# Nanobody changes at an aminoglycoside phosphotransferase interface

The target was an aminoglycoside phosphotransferase from the Terrabacteria group.

Target sequence: MSDDWAIFELPGQDQVARDARDLIHRADLVRTDGWDQYRHIWSCGEVIGTALILGDRAELQRCSETTDSALERWAYDLWGIAGGQSDVDAGLQRTRAWLDSIRATR

Starting nanobody, numbered sequentially along the chain: QVQLVESGGGLVQAGGSLRLSCAASGFTNDSYLVAWFRRAPGKEREFVAAILWSSPNQFYTDSVKGRFTISRDHAKNTVSLQMNSLRPEDTAVYYCATLDLSTLSEYWGQGTRVTVSA

Backbone model:
Amino acid sequence: MSDDWAIFELPGQDQVARDARDLIHRADLVRTDGWDQYRHIWSCGEVIGTALILGDRAELQRCSETTDSALERWAYDLWGIAGGQSDVDAGLQRTRAWLDSIRATR
Amino acid sequence: QVQLVESGGGLVQAGGSLRLSCAASGFTNDSYLVAWFRRAPGKEREFVAAILWSSPNQFYTDSVKGRFTISRDHAKNTVSLQMNSLRPEDTAVYYCATLDLSTLSEYWGQGTRVTVSA
């Protein structure tokens, strides 16, 4: 993919895989240690992504997110502006499949 | 294989209008982004407008907002760019391009020349 498409911020497959591995690691840390030492250090995206993997609606609510709004934000991070919008319009099918695949690898 | 053929370029006076067309073939799924890019003499190619093939979402560079309109026609397998209120700085070769959003494979037309005279 040439640089012409850079304005759409389309991440490659390697970046999507790195994001998944990062969130799996953070979910393991929270399962072991709880949230207290992490929620104040991690970015909002890292917190809501970790909470999505854990199914932690209370932590999502602390970030002013629902499950659906958090999935929508991650769709844009995973698939870029155009790919994220395409998935939002399709009911977040690709993003939900991504989340399901991460939860299954535990 | 995806193929893209542009048409509709030409010479027009400032303030005029032109409609570009891009005939597409070989789409294998619904997850394409179809876009117009342009290259002015001595400049790098730049994004102009894009549309999702399967939903009505449109994207425009700031300099063309309100003047250009991108649209699609599934029956004809075409994407069009309506260019109104044309300015001399819109002079460029315009390229139709598409990106498969699932594979990130890109495909390009050969371009159509637009010249806007003062």

All structures and effects on binding described here were predicted by computation, and none was measured experimentally.

## CDR3 and the target's N-terminus

The binder variant L99V/L104K/E106G was expected to reduce affinity relative to the starting design. Originally, all three CDR3 residues lay against target M1. Binder L99 also reached target W5 and L10, while E106 formed hydrogen bonds with target S2 and W5. The variant could not be placed reliably on the target. A shorter side chain at 99, a charge beside a methionine and the loss of the carboxylate at 106 could each have contributed. The starting design remained the current lead.

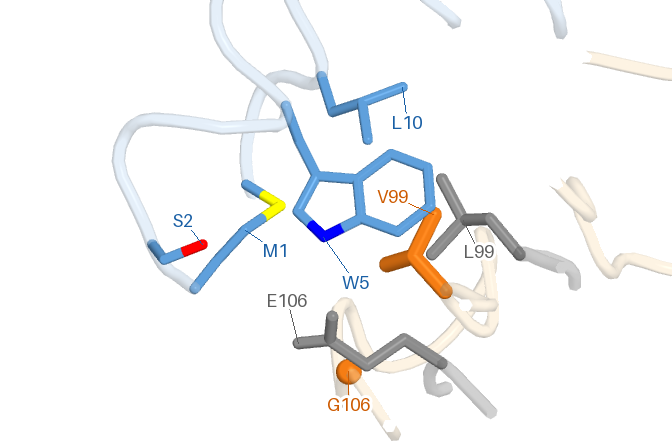
Binder changes L99V and E106G beside target M1, S2, W5 and L10, with old side chains in gray, new ones in orange and target residues in blue. In every panel, a dashed line is a polar contact in that particular model; the description keeps to bonds found in a majority of the models.

E106D alone was expected to leave affinity about the same. The shorter aspartate preserved the hydrogen bonds to target S2 and W5 and rested against M1 and W5, where glutamate had rested against M1 and S2. Its charge no longer lay close to that of target D4, and binder W108 gained contact with target W5. Either acid apparently suited this site, and the change was not retained.

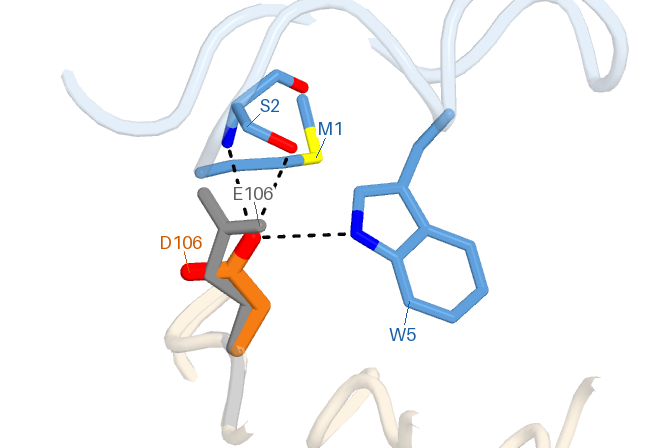
E106D beside target M1, S2 and W5, with the earlier binder superimposed on the new pose.

## CDR2 and the surface facing target W5 and F8

Y32T/N57R/Q58T was expected to enhance affinity and became the current lead. In CDR2, N57 had lain against target Q85 and donated a hydrogen bond to target D89. Arginine kept the Q85 contact, packed against D89 and formed a salt bridge with it. Binder positions 32 and 58 had no persistent contact with the target before or after. Pairing a positive side chain with the aspartate was therefore the likeliest source of the gain, although N57R was not tested alone.

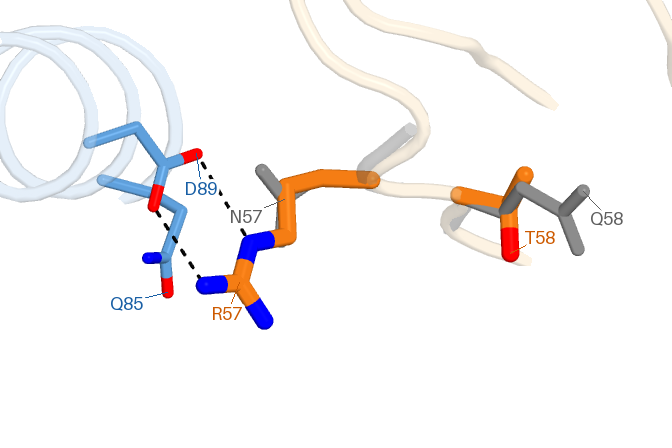
Binder changes N57R and Q58T, shown with target Q85 and D89.

A large reduction in affinity was expected for L33V/A50E/L104F, which was discarded. In the current lead, L33 of CDR1 sat among target W5, F8 and A82, A50 of CDR2 grazed target F8, and L104 lay on target M1. No dependable model of the variant complex emerged. Valine may have left the hydrophobic patch underfilled, and glutamate may have buried a charge beside an aromatic ring, but neither effect could be separated from that of the bulkier residue at 104.

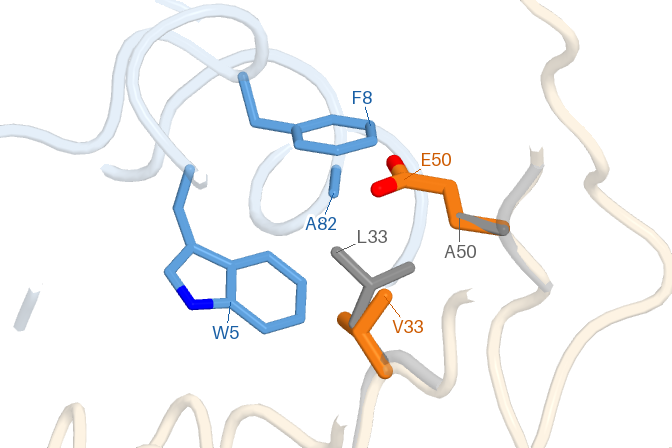
L33V and A50E near target W5, F8 and A82, with the variant superimposed on the earlier design's pose.

R57F/A97P/L99H was expected to reduce affinity sharply and was not carried forward. Its binding mode was uncertain, leaving only the old contacts as a guide. Phenylalanine could not reproduce the salt bridge from R57 to target D89. In CDR3, A97 and L99 had both packed against target W5. Proline, which lacks a backbone amide hydrogen, may have disturbed the strand leading into the loop, while histidine put a polar ring where leucine had met nonpolar side chains.

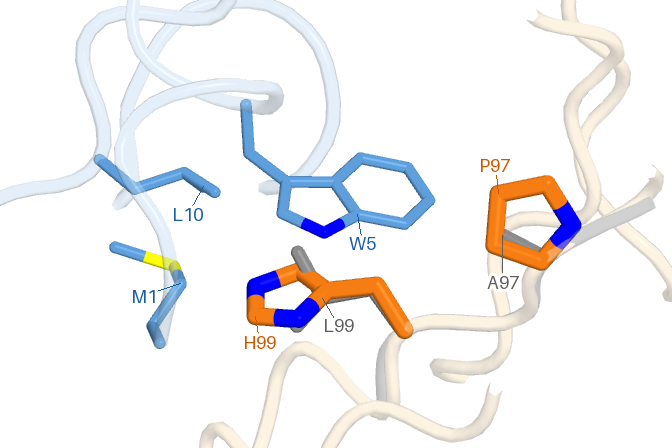
L99H and A97P near target M1, W5 and L10, with the variant overlaid on the earlier design's pose.

For L33Y/R57H/F59Y, affinity was expected to fall steeply, and the current lead stood. Binder L33 and F59 had both contacted target F8 and A82, with L33 also touching W5. The variant had no reliable placement. Tyrosine at 33 may have been too large for the space that leucine occupied, and histidine, shorter than arginine and mostly uncharged, was probably a weaker partner for target D89. The effect of the added hydroxyl at 59 was unresolved.

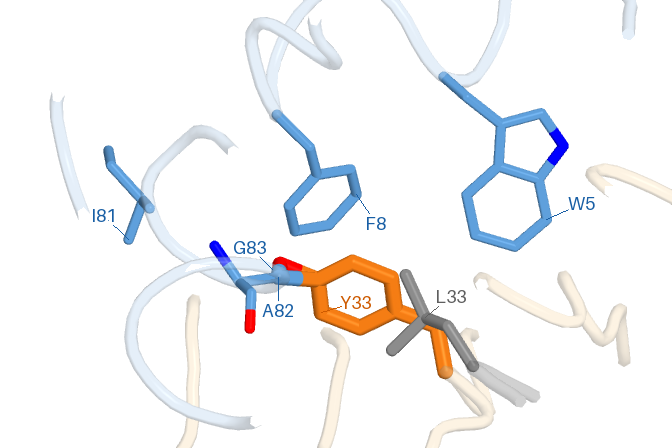
Binder change L33Y among target W5, F8, I81, A82 and G83.

## CDR1 and its neighbors in CDR2 and CDR3

S31N/T98V/E106D was expected to enhance affinity, and all three changes entered the current lead. In CDR1, S31 had made no lasting contact, whereas the longer asparagine formed a hydrogen bond to target S86. Binder position 98 only brushed target W5, whether as threonine or valine. D106 kept hydrogen bonds to target W5 and the S2 backbone, lost the one to the S2 side chain, and packed against M1 and W5. Binder W108 also came to rest on target S2. Because E106D alone had been neutral in the starting design, the gain plausibly came from the new bond at 31 or from valine's preference for β-strands, though neither change was isolated.

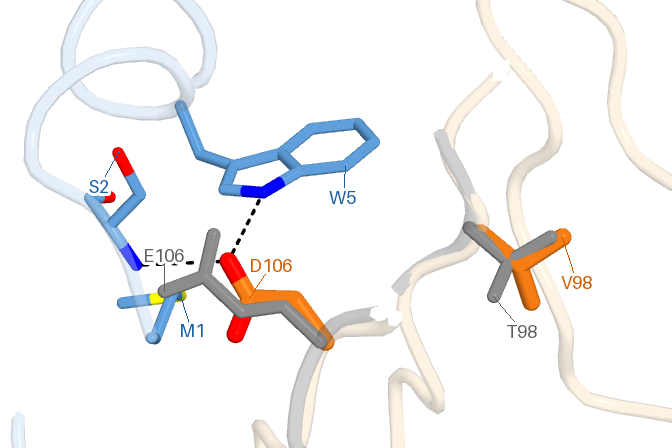
Binder changes E106D and T98V, shown with target M1, S2 and W5.

A35S/L52M/L99E was expected to reduce affinity greatly and was set aside. Binder A35 and L99 had both contacted target W5, and L52 had lain along target A82, Q85 and S86. The modelling did not settle on a trustworthy complex. A hydroxyl at 35 and a carboxylate at 99 would have made the surroundings of the tryptophan much more polar, and the cost of stripping water from these groups offered one explanation. The more flexible methionine at 52 may also have contributed.

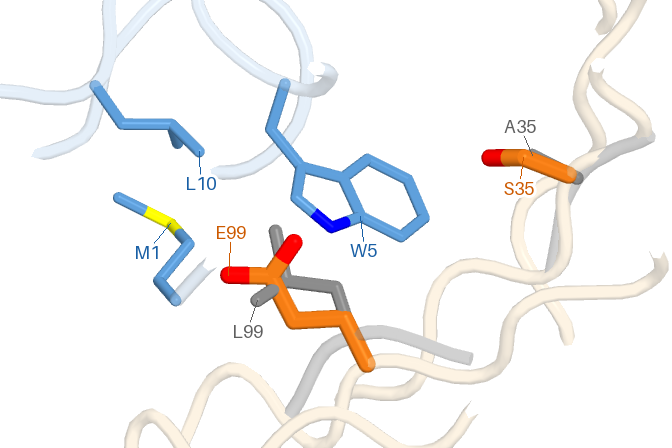
L99E and A35S near target M1, W5 and L10, with the variant placed in the earlier design's pose.

With L33M/S55H/R57F, a large loss of affinity was expected, and none of the changes was kept. Methionine at 33 still met target W5 and F8 but no longer A82. Histidine at 55 preserved serine's hydrogen bond to target D89 without the accompanying packing. F57 made no sustained contact, giving up both target Q85 and the salt bridge to D89, and binder L52 lost its contacts with target Q85 and S86. Together, these losses suggested that CDR2 had loosened from this helical stretch of the target.

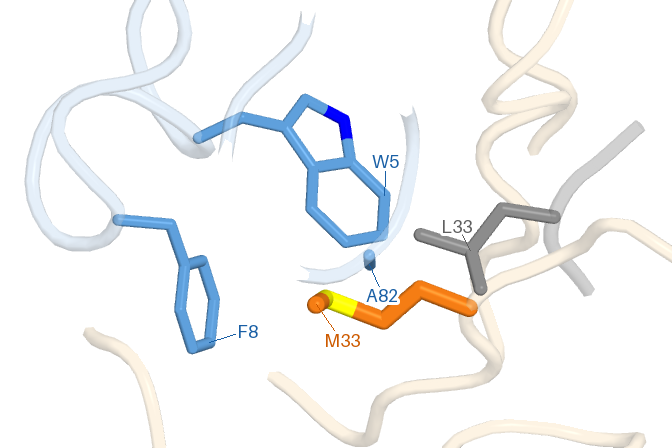
Binder change L33M beside target W5, F8 and A82.

The single change A35W was expected to reduce affinity severely and was rejected. Alanine's methyl group had packed directly against target W5. With tryptophan in its place, the binder adopted a different pose, in which the new side chain met target A17, A20 and W98 and formed a hydrogen bond to target S101. The small residue at 35 probably left room for target W5, and filling that space appeared incompatible with the original binding mode.

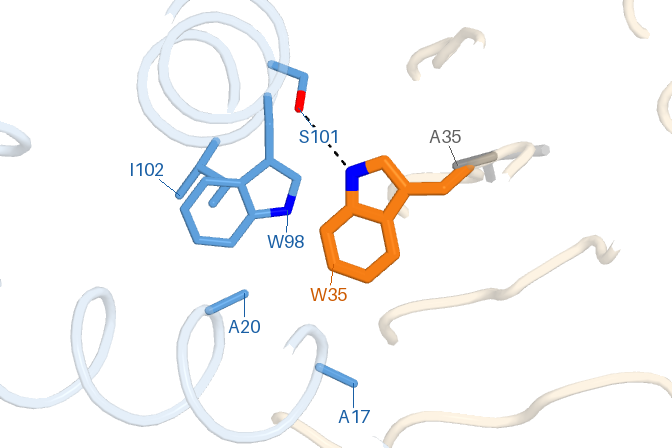
A35W with target A17, A20, W98, S101 and I102, with the earlier binder superimposed on the new pose.

L52Q/F59Y/L99I was expected to reduce affinity, leaving the current lead in place. Glutamine at 52 kept contact with target S86 but exchanged leucine's packing on A82 and Q85 for a hydrogen bond to the A82 backbone. I99 retained target M1 and W5 but lost L10, and binder S55 no longer packed against target D89.

There were gains as well. Binder F59 had touched only target F8 in the current lead, whereas tyrosine also met A82 and Q85 and formed a hydrogen bond to the latter. Binder A50 and L101 gained contact with target F8 and L10, respectively, and the backbone of binder S102 bonded to target R94. These additions may have been worth less than the leucine packing they accompanied the loss of, but the contacts alone did not settle the cause.

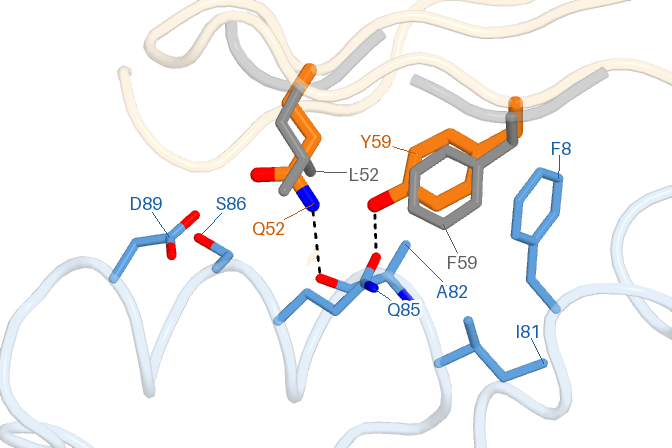
Binder changes L52Q and F59Y among target F8, I81, A82, Q85, S86 and D89.

V98W was expected to reduce affinity and was not adopted. Both valine and tryptophan made only glancing contact with target W5, so the contacts did not explain the result. The large ring may instead have disturbed the binder's own structure at the base of CDR3.

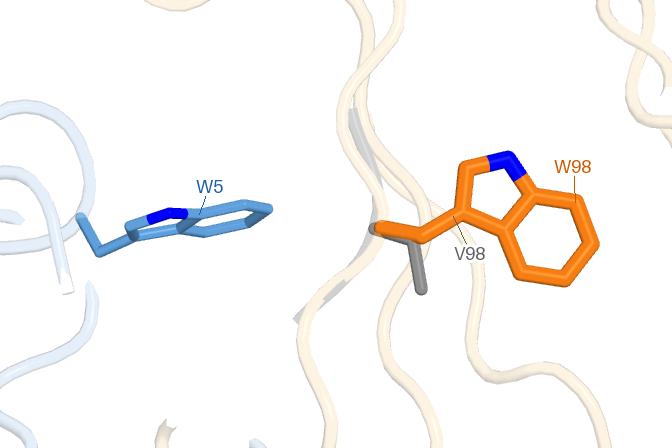
Binder change V98W, shown with target W5.

On its own, L33F was expected to reduce affinity substantially, so leucine stayed. Leucine had fitted between target W5, F8 and A82, whereas the phenylalanine variant could not be positioned with confidence. Hydrophobicity alone was evidently insufficient, and the site probably required leucine's size and branching. The variants carrying valine, tyrosine or methionine here agreed with that reading, although each contained other changes.

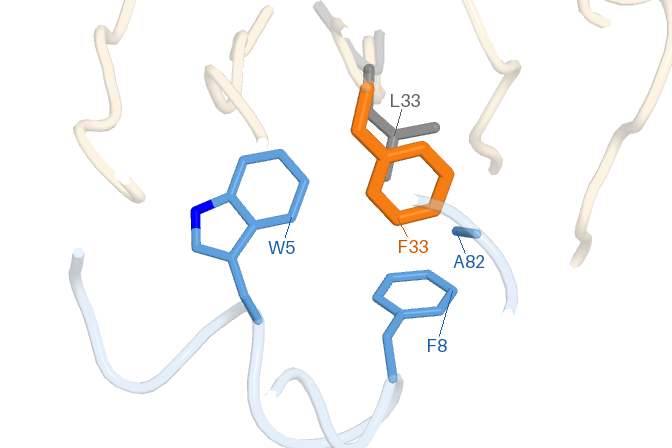
Binder change L33F beside target W5, F8 and A82.

## The CDR3 tip and the CDR2 flank

P56G/S102N/L104I was expected to enhance affinity and became the current lead. Binder L104 had only skimmed target M1, L10 and P11, whereas isoleucine settled against P11. Position 56 in CDR2 remained without stable contact, and position 102 stayed in marginal contact with target R94. Elsewhere, binder R45 gained packing against target D4 and binder F59 against target Q85, while R57 lost its packing on target D89 but kept the salt bridge. A closer fit at 104 or altered loop geometry from the other changes could have accounted for the gain.

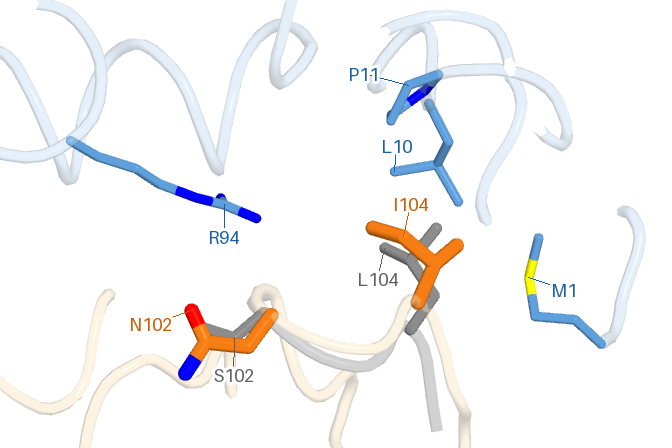
Binder changes L104I and S102N near target M1, L10, P11 and R94.

Enhanced affinity was expected for L52I, which was carried forward. Leucine had contacted target A82, Q85 and S86, and isoleucine kept only Q85 and S86, so added contacts could not explain the benefit. The β-branched side chain may have steadied the CDR2 strand while still presenting a nonpolar surface to the helix. The more flexible methionine and glutamine had appeared here only in variants predicted to bind less well.

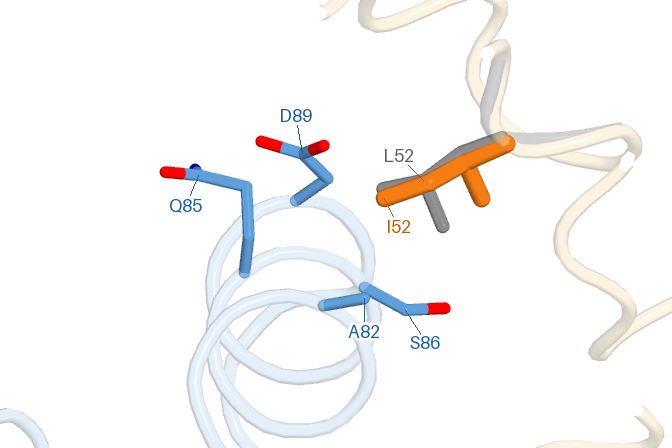
Binder change L52I beside target A82, Q85, S86 and D89.

A50M/F59S/D106N was expected to reduce affinity greatly and was dropped. In the current lead, A50 lay at the edge of target F8, F59 covered target F8 and Q85, and D106 accepted hydrogen bonds from target W5 and the S2 backbone. No credible complex was obtained for the variant. Methionine may have crowded F8, serine removed an aromatic surface, and the neutral amide at 106 may have been a weaker acceptor than the carboxylate. Their individual effects remained unknown.

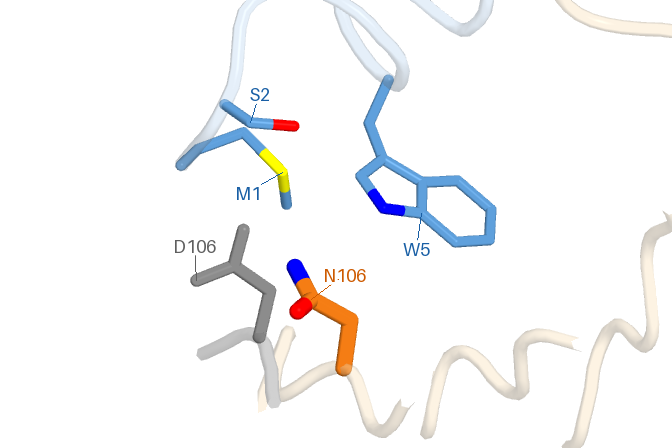
Binder change D106N beside target M1, S2 and W5.

N102A was expected to cause a large reduction in affinity and was not retained. In the current lead, the backbone of N102 had come to form a hydrogen bond with target R94. Alanine only grazed that arginine, and binder W108 lost contact with target S2. Because alanine has the same backbone groups, the effect was probably indirect. A small polar side chain, such as asparagine or the earlier serine, may have helped to shape the CDR3 loop.

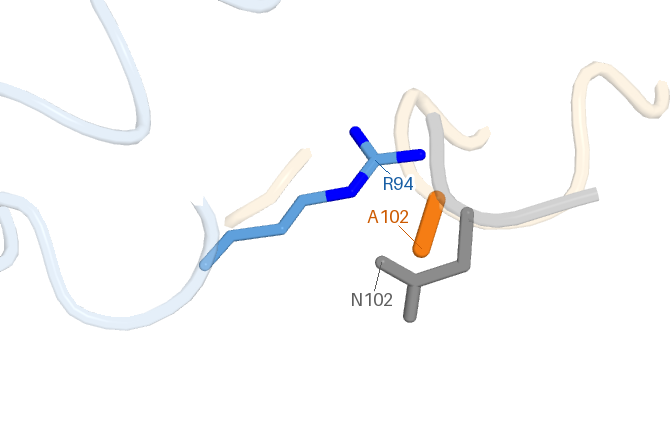
Binder change N102A, shown with target R94.

## The interface as a whole

The best design was the lead obtained with L52I. It carried S31N/Y32T/L52I/P56G/N57R/Q58T/T98V/S102N/L104I/E106D, which together were expected to enhance affinity greatly over the starting design, and its interface was modelled with confidence.

Final nanobody sequence: QVQLVESGGGLVQAGGSLRLSCAASGFTNDNTLVAWFRRAPGKEREFVAAIIWSSGRTFYTDSVKGRFTISRDHAKNTVSLQMNSLRPEDTAVYYCAVLDLNTISDYWGQGTRVTVSA

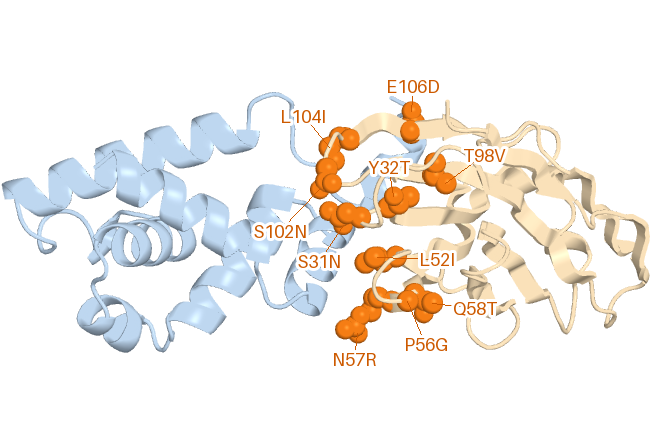
The whole final complex, with the target in pale blue, the binder in pale orange and side chains that differ from the start as orange spheres.

The predictions favored a closely fitted hydrophobic surface around target W5 and F8, built from binder L33, A35, A97 and L99 and the aromatic F37, F47, F59 and W108. Single changes supported leucine at 33 and a small residue at 35. Aliphatic side chains extended this surface, with binder I52 on target Q85 and S86, L101 on target A82 and G83, and I104 on target M1, L10 and P11.

Around that center, the predictions favored matched polar partners. Binder R45 and R57 formed salt bridges with target D4 and D89, and binder N31 and S55 formed hydrogen bonds with target S86 and D89, respectively. Either acid at binder position 106 served target S2 and W5, while the backbone of binder L101 and N102 engaged target R94.

The clearest changes to avoid, each predicted to weaken binding on its own, were phenylalanine at binder position 33, tryptophan at 35 or 98, and alanine at 102. With less certainty, the combined variants also argued against replacing L99, F59 or R57, enlarging A50, or removing the negative charge at 106.